# A minibinder against bacterial chorismate mutase

The starting design was a 94-residue minibinder that laid its second helix across the β-sheet of a bacterial chorismate mutase and paired its third strand with the sheet's edge. All structures and binding changes described here were computed from modelled interfaces, and none was measured.

Target sequence: MKVIRGAITTENTREDIFKDTVILIEEIMRRNGLKKENLISIFFSATKDLTAAYPAEAVRKEMEFDDVPMMCFQEMEVNGSLPKCIRVAIFTNIDEKQEVKHVYLKEAKNLRPDLA

Starting binder sequence: GESDFEAAEERLADFLRALIESGASAKASLKIVFDDDYDPEETAELMEEVLMSAFLEALESDGDQPYDTTFEVTFVFNQNGEEKEYTIPFQIFR

The two are predicted to dock like this:
Amino acid sequence: MKVIRGAITTENTREDIFKDTVILIEEIMRRNGLKKENLISIFFSATKDLTAAYPAEAVRKEMEFDDVPMMCFQEMEVNGSLPKCIRVAIFTNIDEKQEVKHVYLKEAKNLRPDLA
Amino acid sequence: GESDFEAAEERLADFLRALIESGASAKASLKIVFDDDYDPEETAELMEEVLMSAFLEALESDGDQPYDTTFEVTFVFNQNGEEKEYTIPFQIFR
């Protein structure tokens, strides 16, 4: 089982959270050659300044991931952490030998400058 | 210390498993107390990893659950004789 991680920054509106969550998940799936059948579960976290929507709702409704179990939680507030950030961990059934490509978008690129 | 953390891990995993296996659509809560001086950021990261592992393990048990199950975990840290509470809401989509 391989875990693929990513993050994106957004604005605290339902529309922006939905749009940016979909952008992040689509890019992860594209870079790793994923299909829905490869997804075991998706874990989202969001910083406390993002309260307008659940990222998992965006994926369920906009990408029709009805059969993928998901969990969303609110990150503990930490001084100096990146604000307005959605983070994701995708648990997949892809080949153990496959190279995983983590994806950090927008201001979240600052979390892994070595990958940009 | 460390024994408190291991007990918290087990309680969290058992709680989540029971929640998922019951298929309940009710709000549930769990309170975990750390009596030692734990670093909140480090503790939160470890608890998130515990939750992810527990969720995956519970999915293997083939329980039916509603799409909108909500739960909360309250962490209590005793720092210099003062209790501080942090309540983290979680939402399961299945």
């Amino acid at each position: 089982m391989k875990v693929i991680r990513g993050a994106i920054t957004t604005e605290n509106t339902r529309e922006d959270i939905f749009k940016d969550t979909v952008i992040l998940i689509e890019e992860i799936m594209r870079r790793n050659g994923l299909k829905k059948e490869n997804l075991i579960s998706i874990f989202f976290s969001a910083t406390k300044d993002l309260t307008a929507a659940y990222p998992a709702e965006a994926v369920r409704k906009e990408m029709e991931f009805d059969d993928v179990p998901m969990m969303c939680f609110q990150e503990m507030e930490v001084n100096g952490s990146l604000p307005k950030c959605i983070r994701v961990a995708i648990f997949t059934n892809i080949d153990e030998k496959q190279e995983v490509k983590h994806v950090y978008l927008k201001e979240a690129k600052n979390l892994r400058p070595d990958l940009a | 210390g460390e024994s408190d953390f291991e007990a918290a891990e087990e309680r969290l995993a058992d709680f989540l498993r029971a929640l998922i296996e019951s298929g309940a659509s009710a709000k549930a809560s769990l309170k975990i107390v750390f009596d030692d001086d734990y670093d909140p950021e480090e503790t939160a990261e470890l608890m998130e990893e515990v939750l992810m592992s527990a969720f995956l393990e519970a999915l293997e048990s083939d329980g039916d659950q509603p799409y909108d199950t909500t739960f909360e975990v309250t962490f209590v840290f005793n720092q210099n004789g003062e209790e501080k509470e942090y309540t983290i809401p979680f939402q399961i989509f299945r």

On the binder's helix, Met52, Phe55, Leu56 and Leu59 covered a hydrophobic patch formed by target Phe43, Pro69, Met70, Met71 and Phe91. The other end of that helix reached target Met76 and Val78, in a loop. Binder Pro89, Gln91 and Phe93 made backbone hydrogen bonds with target Gln74, Cys72 and Met70, respectively, and binder Asp68 formed a salt bridge with target Arg60.

## Along the second helix

The first mutant changed binder glutamate 41, which rested against target Val78, to alanine. The mutation was predicted to be neutral and was not kept. Alanine only grazed target Met76, while contacts appeared elsewhere with target Met1 and Phe73. The glutamate probably contributed little.

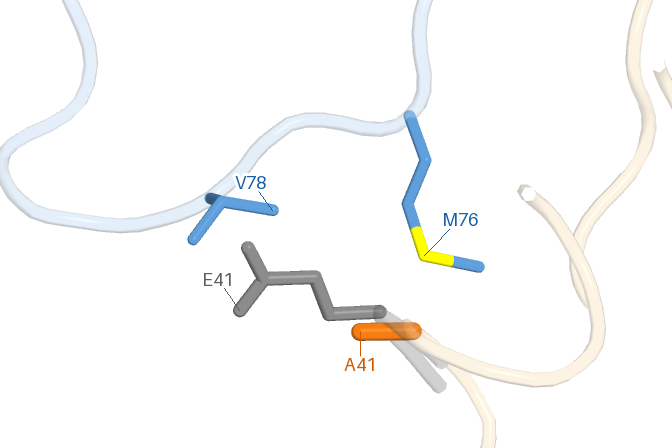
Glutamate 41 to alanine near target Met76 and Val78, with the old side chain in gray, the new one in orange and target residues in blue. Only one of the repeated predictions is pictured each time, with dashes for its possible hydrogen bonds; the description keeps to bonds found in a majority of the models.

A double mutant changed binder leucine 56 to phenylalanine and arginine 94 to asparagine. The leucine had touched target Phe43 and Phe91, and the arginine had brushed target Asp66. The pair ranked worse than the starting design. No reliable placement of the binder emerged, so contacts could not explain the result or separate the two mutations.

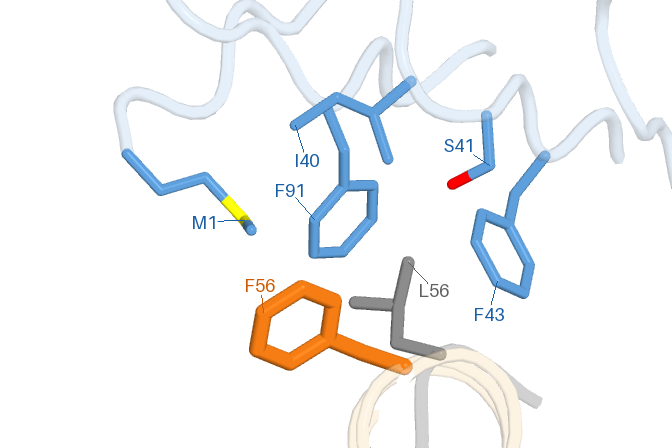
Leucine 56 to phenylalanine, with target Met1, Ile40, Ser41, Phe43 and Phe91.

Binder proline 40, which lay against target Met76, was changed to aspartate. Predicted affinity was about the same, and the proline stayed. Aspartate hardly reached Met76, but binder Met47 now did, perhaps offsetting this and the contacts lost by binder Glu41 and Leu56.

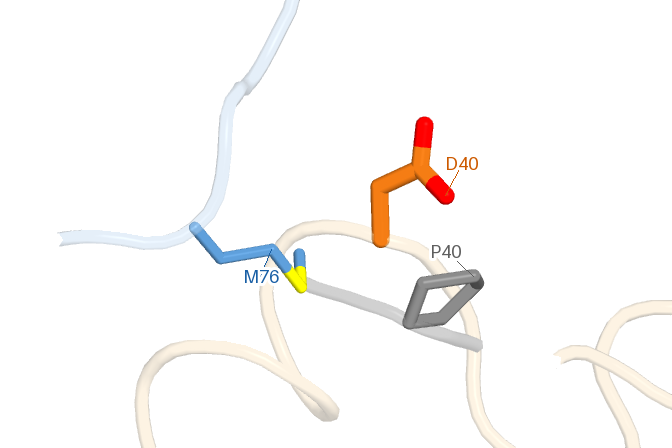
Proline 40 to aspartate, beside target Met76.

Next, binder leucine 59, in contact with target Pro69, was changed to isoleucine. The mutant ranked level with the starting design and was set aside. Isoleucine still met Pro69, and binder Ile88 gained a contact with target Phe73. In this background, the two aliphatic side chains seemed interchangeable.

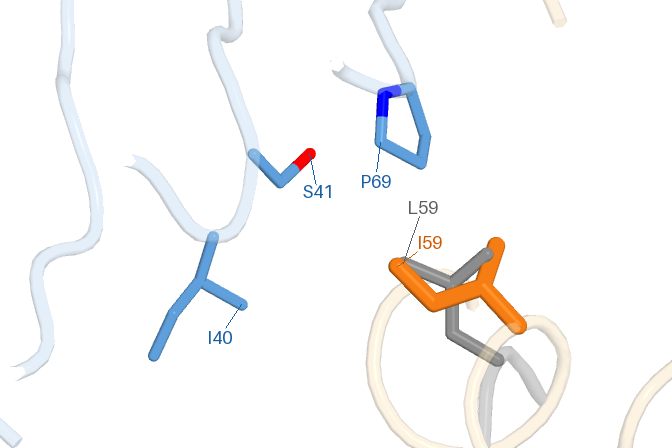
Leucine 59 to isoleucine, with target Ile40, Ser41 and Pro69.

## The acidic loop and the paired strand

Binder proline 66, a loop residue with no consistent target contact, was changed to lysine. This mutant was predicted to bind better and became the best design so far. The lysine formed a salt bridge with target Asp67 and a hydrogen bond to the backbone of target Asp66. Its length and positive charge likely let it engage an acidic loop that proline could not.

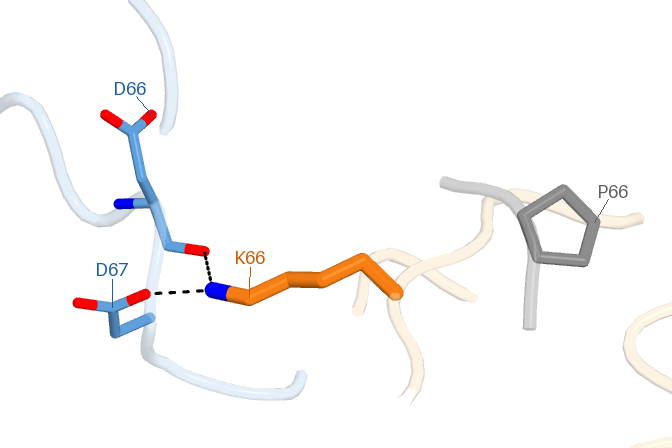
Proline 66 to lysine near target Asp66 and Asp67, with the old binder superimposed on the new pose.

With Lys66 in place, two mutations were made in the binder's third strand: phenylalanine 90 to valine and glutamine 91 to tyrosine. Phe90 had touched target Met71 and Phe73, while Gln91 had lain against target Tyr54 and paired with the backbone of Cys72. Predicted affinity was much higher, and both mutations were carried forward.

The new residues kept the same partners. Elsewhere, binder Thr43 reached target Met76 and binder Leu51 reached target Phe73, while binder Glu41, Phe71 and Arg94 lost contacts. Valine and tyrosine both suit β-strands, and the smaller valine may have let the helix settle differently, but neither mutation was tested alone.

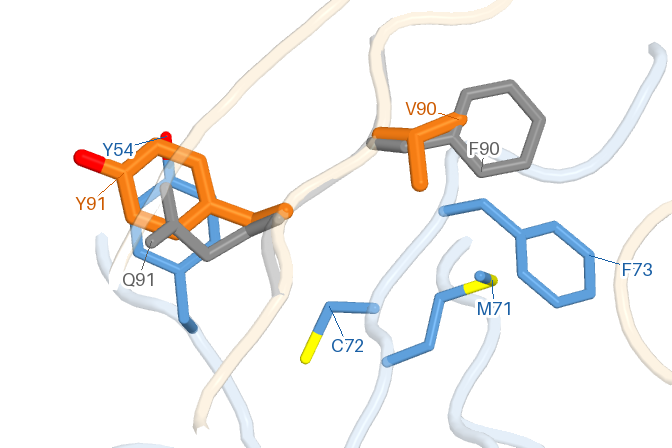
Phenylalanine 90 to valine and glutamine 91 to tyrosine, with target Tyr54, Met71, Cys72 and Phe73.

## The middle of the hydrophobic patch

Binder phenylalanine 55, seated among target Phe43, Pro69, Met70 and Met71, was changed to tyrosine. The mutation was predicted to impair binding and was dropped. Tyrosine retained those contacts and even added a hydrogen bond to the Met70 backbone, so the contacts alone did not explain the loss. Burying a hydroxyl in nonpolar surroundings may have cost more than the bond returned.

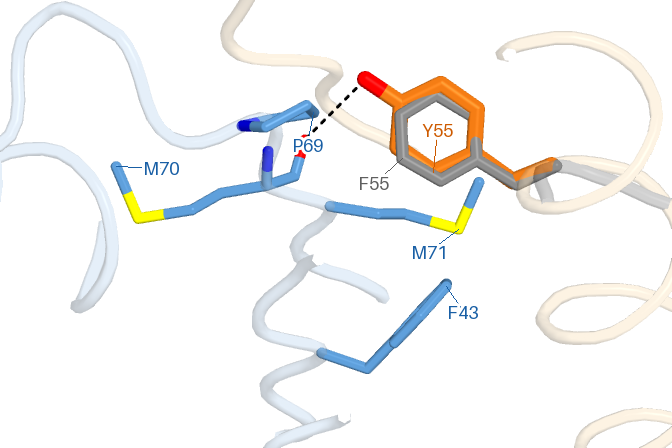
Phenylalanine 55 to tyrosine, among target Phe43, Pro69, Met70 and Met71.

Another mutant changed the same phenylalanine 55 to isoleucine, replacing the ring on that patch with a branched chain. It ranked far worse than the best design so far. The complex could not be modelled with confidence, leaving its contacts unknown. Taken with the tyrosine result, this suggested that the site preferred a flat, wholly nonpolar ring.

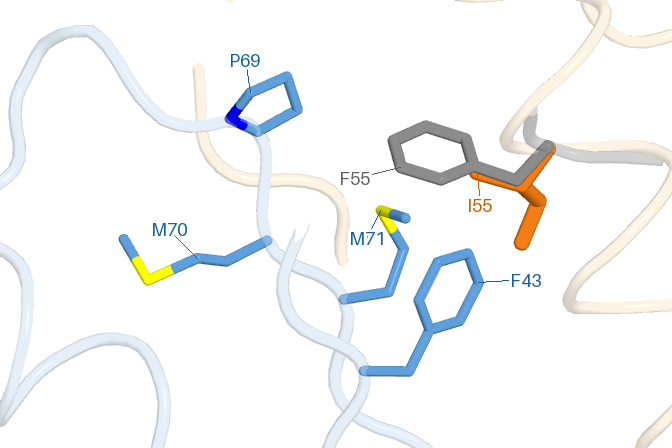
Phenylalanine 55 to isoleucine, with target Phe43, Pro69, Met70 and Met71.

## Around the target's Met76 loop

Binder phenylalanine 77, on the second strand, touched target Met76 in the best design so far and was changed to leucine. Predicted affinity was lower, so phenylalanine was retained. Leucine made no lasting contact with the target, probably because it lacked the ring's reach.

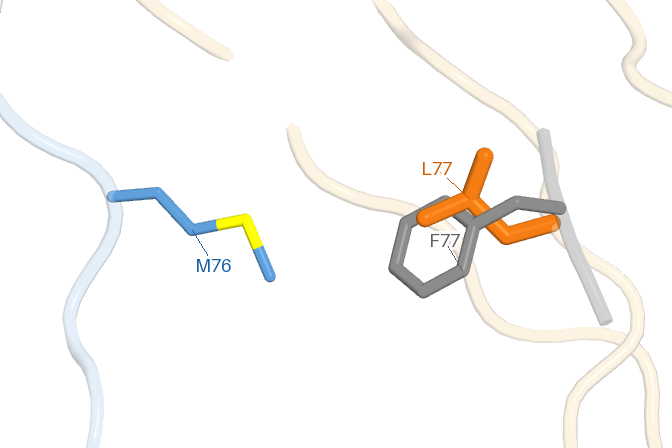
Phenylalanine 77 to leucine, near target Met76.

Binder alanine 44, which met the same target Met76 from the helix, was changed to lysine. The mutation was predicted to be beneficial and was kept. Lysine lay along target Glu75, Met76 and Val78 and formed a salt bridge with Glu75. The wider packing and the charge pair apparently outweighed any repulsion from nearby target Arg87.

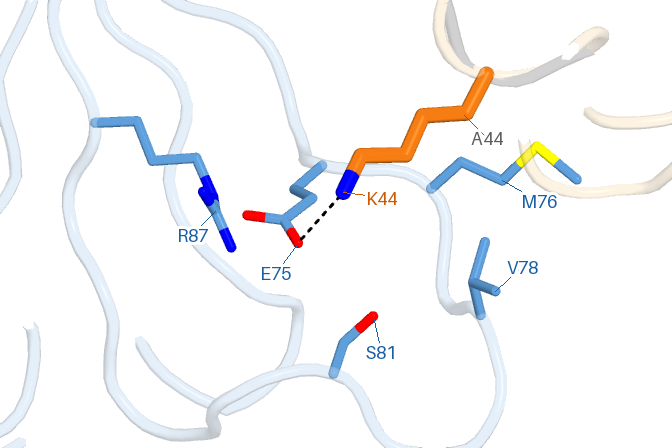
Alanine 44 to lysine, with target Glu75, Met76, Val78, Ser81 and Arg87.

## The edge and face of the target's sheet

Binder tyrosine 91, which touched target Tyr54 and paired with Cys72, was changed to isoleucine. The mutant ranked about the same, and tyrosine stayed. Isoleucine preserved both interactions and also packed against Cys72. Among other gains, binder Pro89 recovered its backbone bond to target Gln74. An aromatic ring therefore seemed unnecessary here, provided the side chain suited a strand and could cover Tyr54.

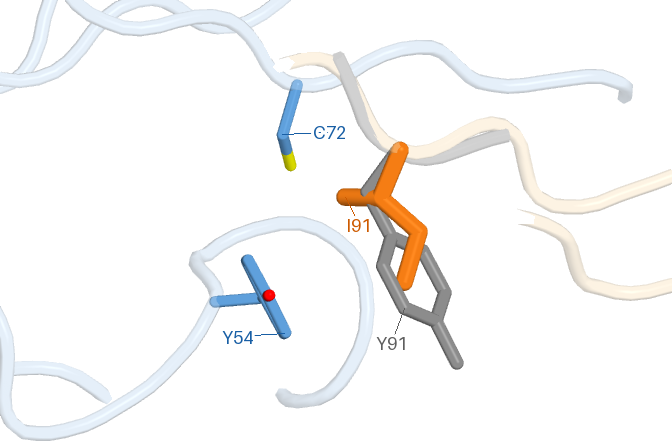
Tyrosine 91 to isoleucine, beside target Tyr54 and Cys72.

Binder leucine 56, resting on target Phe43 and Phe91, was changed to proline. This mutant was predicted to bind far worse and was discarded. Proline kept the contact with Phe43 but lost Phe91, although the bond between binder Pro89 and target Gln74 appeared here too. Because proline lacks the amide hydrogen needed within a helix, it probably disturbed the backbone as well as covering less of the patch.

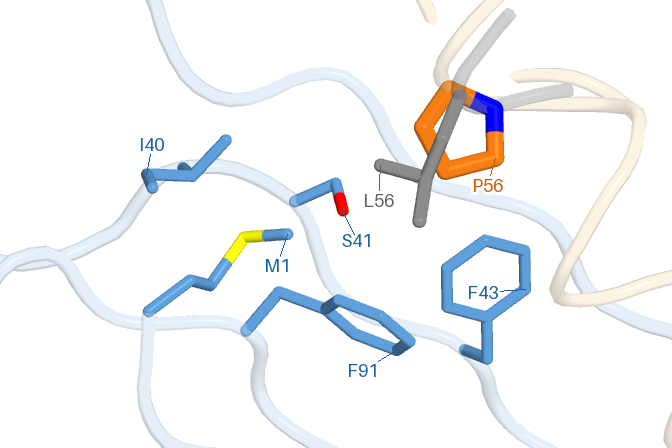
Leucine 56 to proline, with target Met1, Ile40, Ser41, Phe43 and Phe91.

The next mutant changed binder leucine 59 to phenylalanine and tyrosine 86 to aspartate. Leu59 had touched target Pro69, while Tyr86, on the third strand, had lain against target Met76 and hydrogen-bonded to Gln74. The combination was predicted to be deleterious and was not adopted.

Phe59 found no stable partner, and Asp86 traded the tyrosine's contacts for a salt bridge with target Lys48. The third strand gained contacts elsewhere, but binder Met52 and Phe55 lost target Phe91 and Met70, respectively. Poorer hydrophobic packing was a plausible cause, though neither mutation could be singled out.

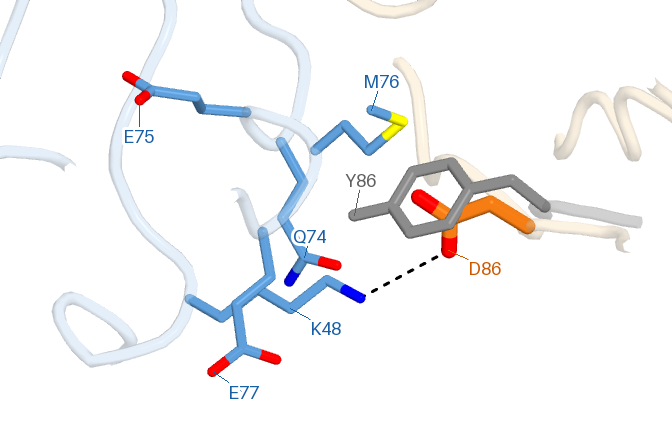
Tyrosine 86 to aspartate, with target Lys48, Gln74, Glu75, Met76 and Glu77.

Binder leucine 56 to phenylalanine was then tried alone, again replacing the side chain that touched target Phe43 and Phe91. It ranked worse, and leucine stayed. The ring contacted target Met1 instead of either aromatic residue, and added contacts along the binder's third strand did not compensate. Phenylalanine was probably too bulky for the space that leucine filled.

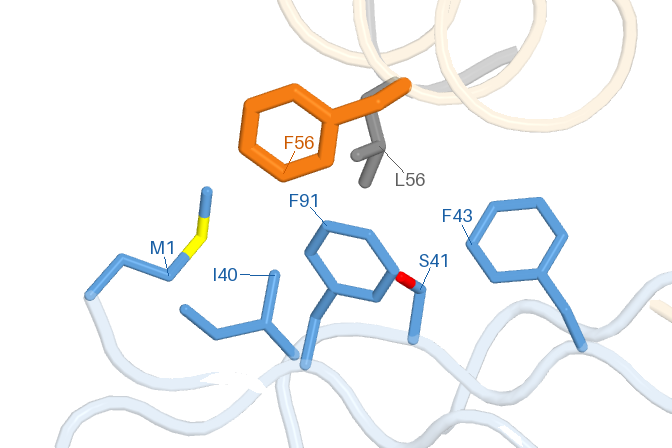
Leucine 56 to phenylalanine, near target Met1, Ile40, Ser41, Phe43 and Phe91.

Binder leucine 59 to isoleucine was also revisited, with the leucine still against target Pro69. This time the mutation was predicted to improve binding, and it was carried forward. Isoleucine kept the same partner, and the differences lay on the paired strand. Binder Tyr91 gained packing with target Ala56 and Cys72 and a hydrogen bond to Arg60, while binder Phe93 left target Tyr54, Ala56 and Glu57.

The local contact did not explain the gain. Isoleucine may have shifted the binder in a way that helped only alongside the mutations acquired since its earlier, neutral test.

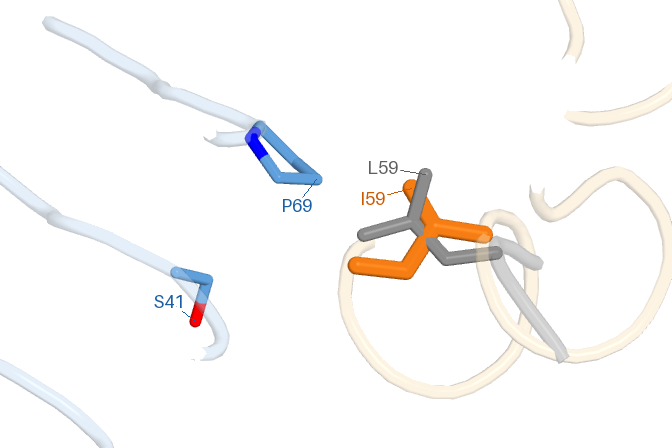
Leucine 59 to isoleucine, beside target Ser41 and Pro69.

Binder methionine 52, which now touched target Phe43, was changed to glutamate. Predicted affinity was much lower, and the mutation was rejected. Glutamate still touched Phe43 and formed a salt bridge with target Arg5. That pairing probably could not repay the cost of stripping water from a carboxylate at the hydrophobic patch.

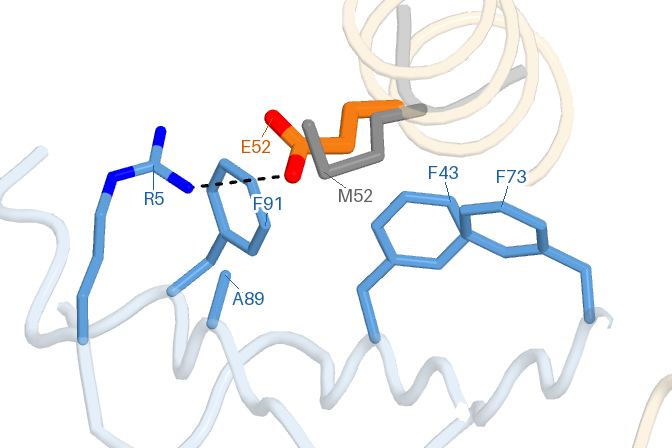
Methionine 52 to glutamate, with target Arg5, Phe43, Phe73, Ala89 and Phe91.

## The whole interface

The best design overall combined alanine 44 to lysine, leucine 59 to isoleucine, proline 66 to lysine, phenylalanine 90 to valine and glutamine 91 to tyrosine. It was predicted to bind far better than the starting design, and its interface was modelled with confidence.

Final binder sequence: GESDFEAAEERLADFLRALIESGASAKASLKIVFDDDYDPEETKELMEEVLMSAFLEAIESDGDQKYDTTFEVTFVFNQNGEEKEYTIPVYIFR

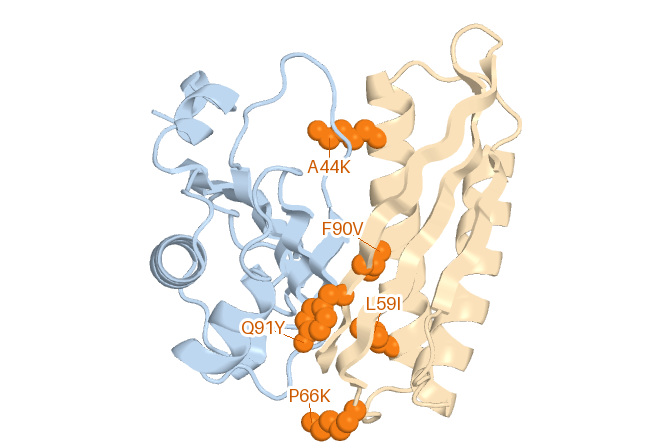
The final complex, with the target in pale blue, the binder in pale orange and side chains that differ from the start as orange spheres.

The predictions favored a binder with closely fitted nonpolar side chains over the target's hydrophobic patch: methionine at 52, phenylalanine at 55, leucine at 56 and, in the later background, isoleucine at 59. They also favored a strand paired with the target's sheet through binder positions 89, 91 and 93, with valine at 90 accompanied by tyrosine or isoleucine at 91. Near target Met76, they supported keeping binder Phe77 and, less certainly, Tyr86. At the rim, they favored binder lysines at 44 and 66, facing target Glu75 and Asp67, while positions 40 and 41 tolerated the substitutions tried.

The predictions disfavored proline at binder position 56, extra bulk there, and loss of the ring at 55. They also went against polar or charged groups on the hydrophobic patch, even when those groups found a hydrogen bond or salt bridge.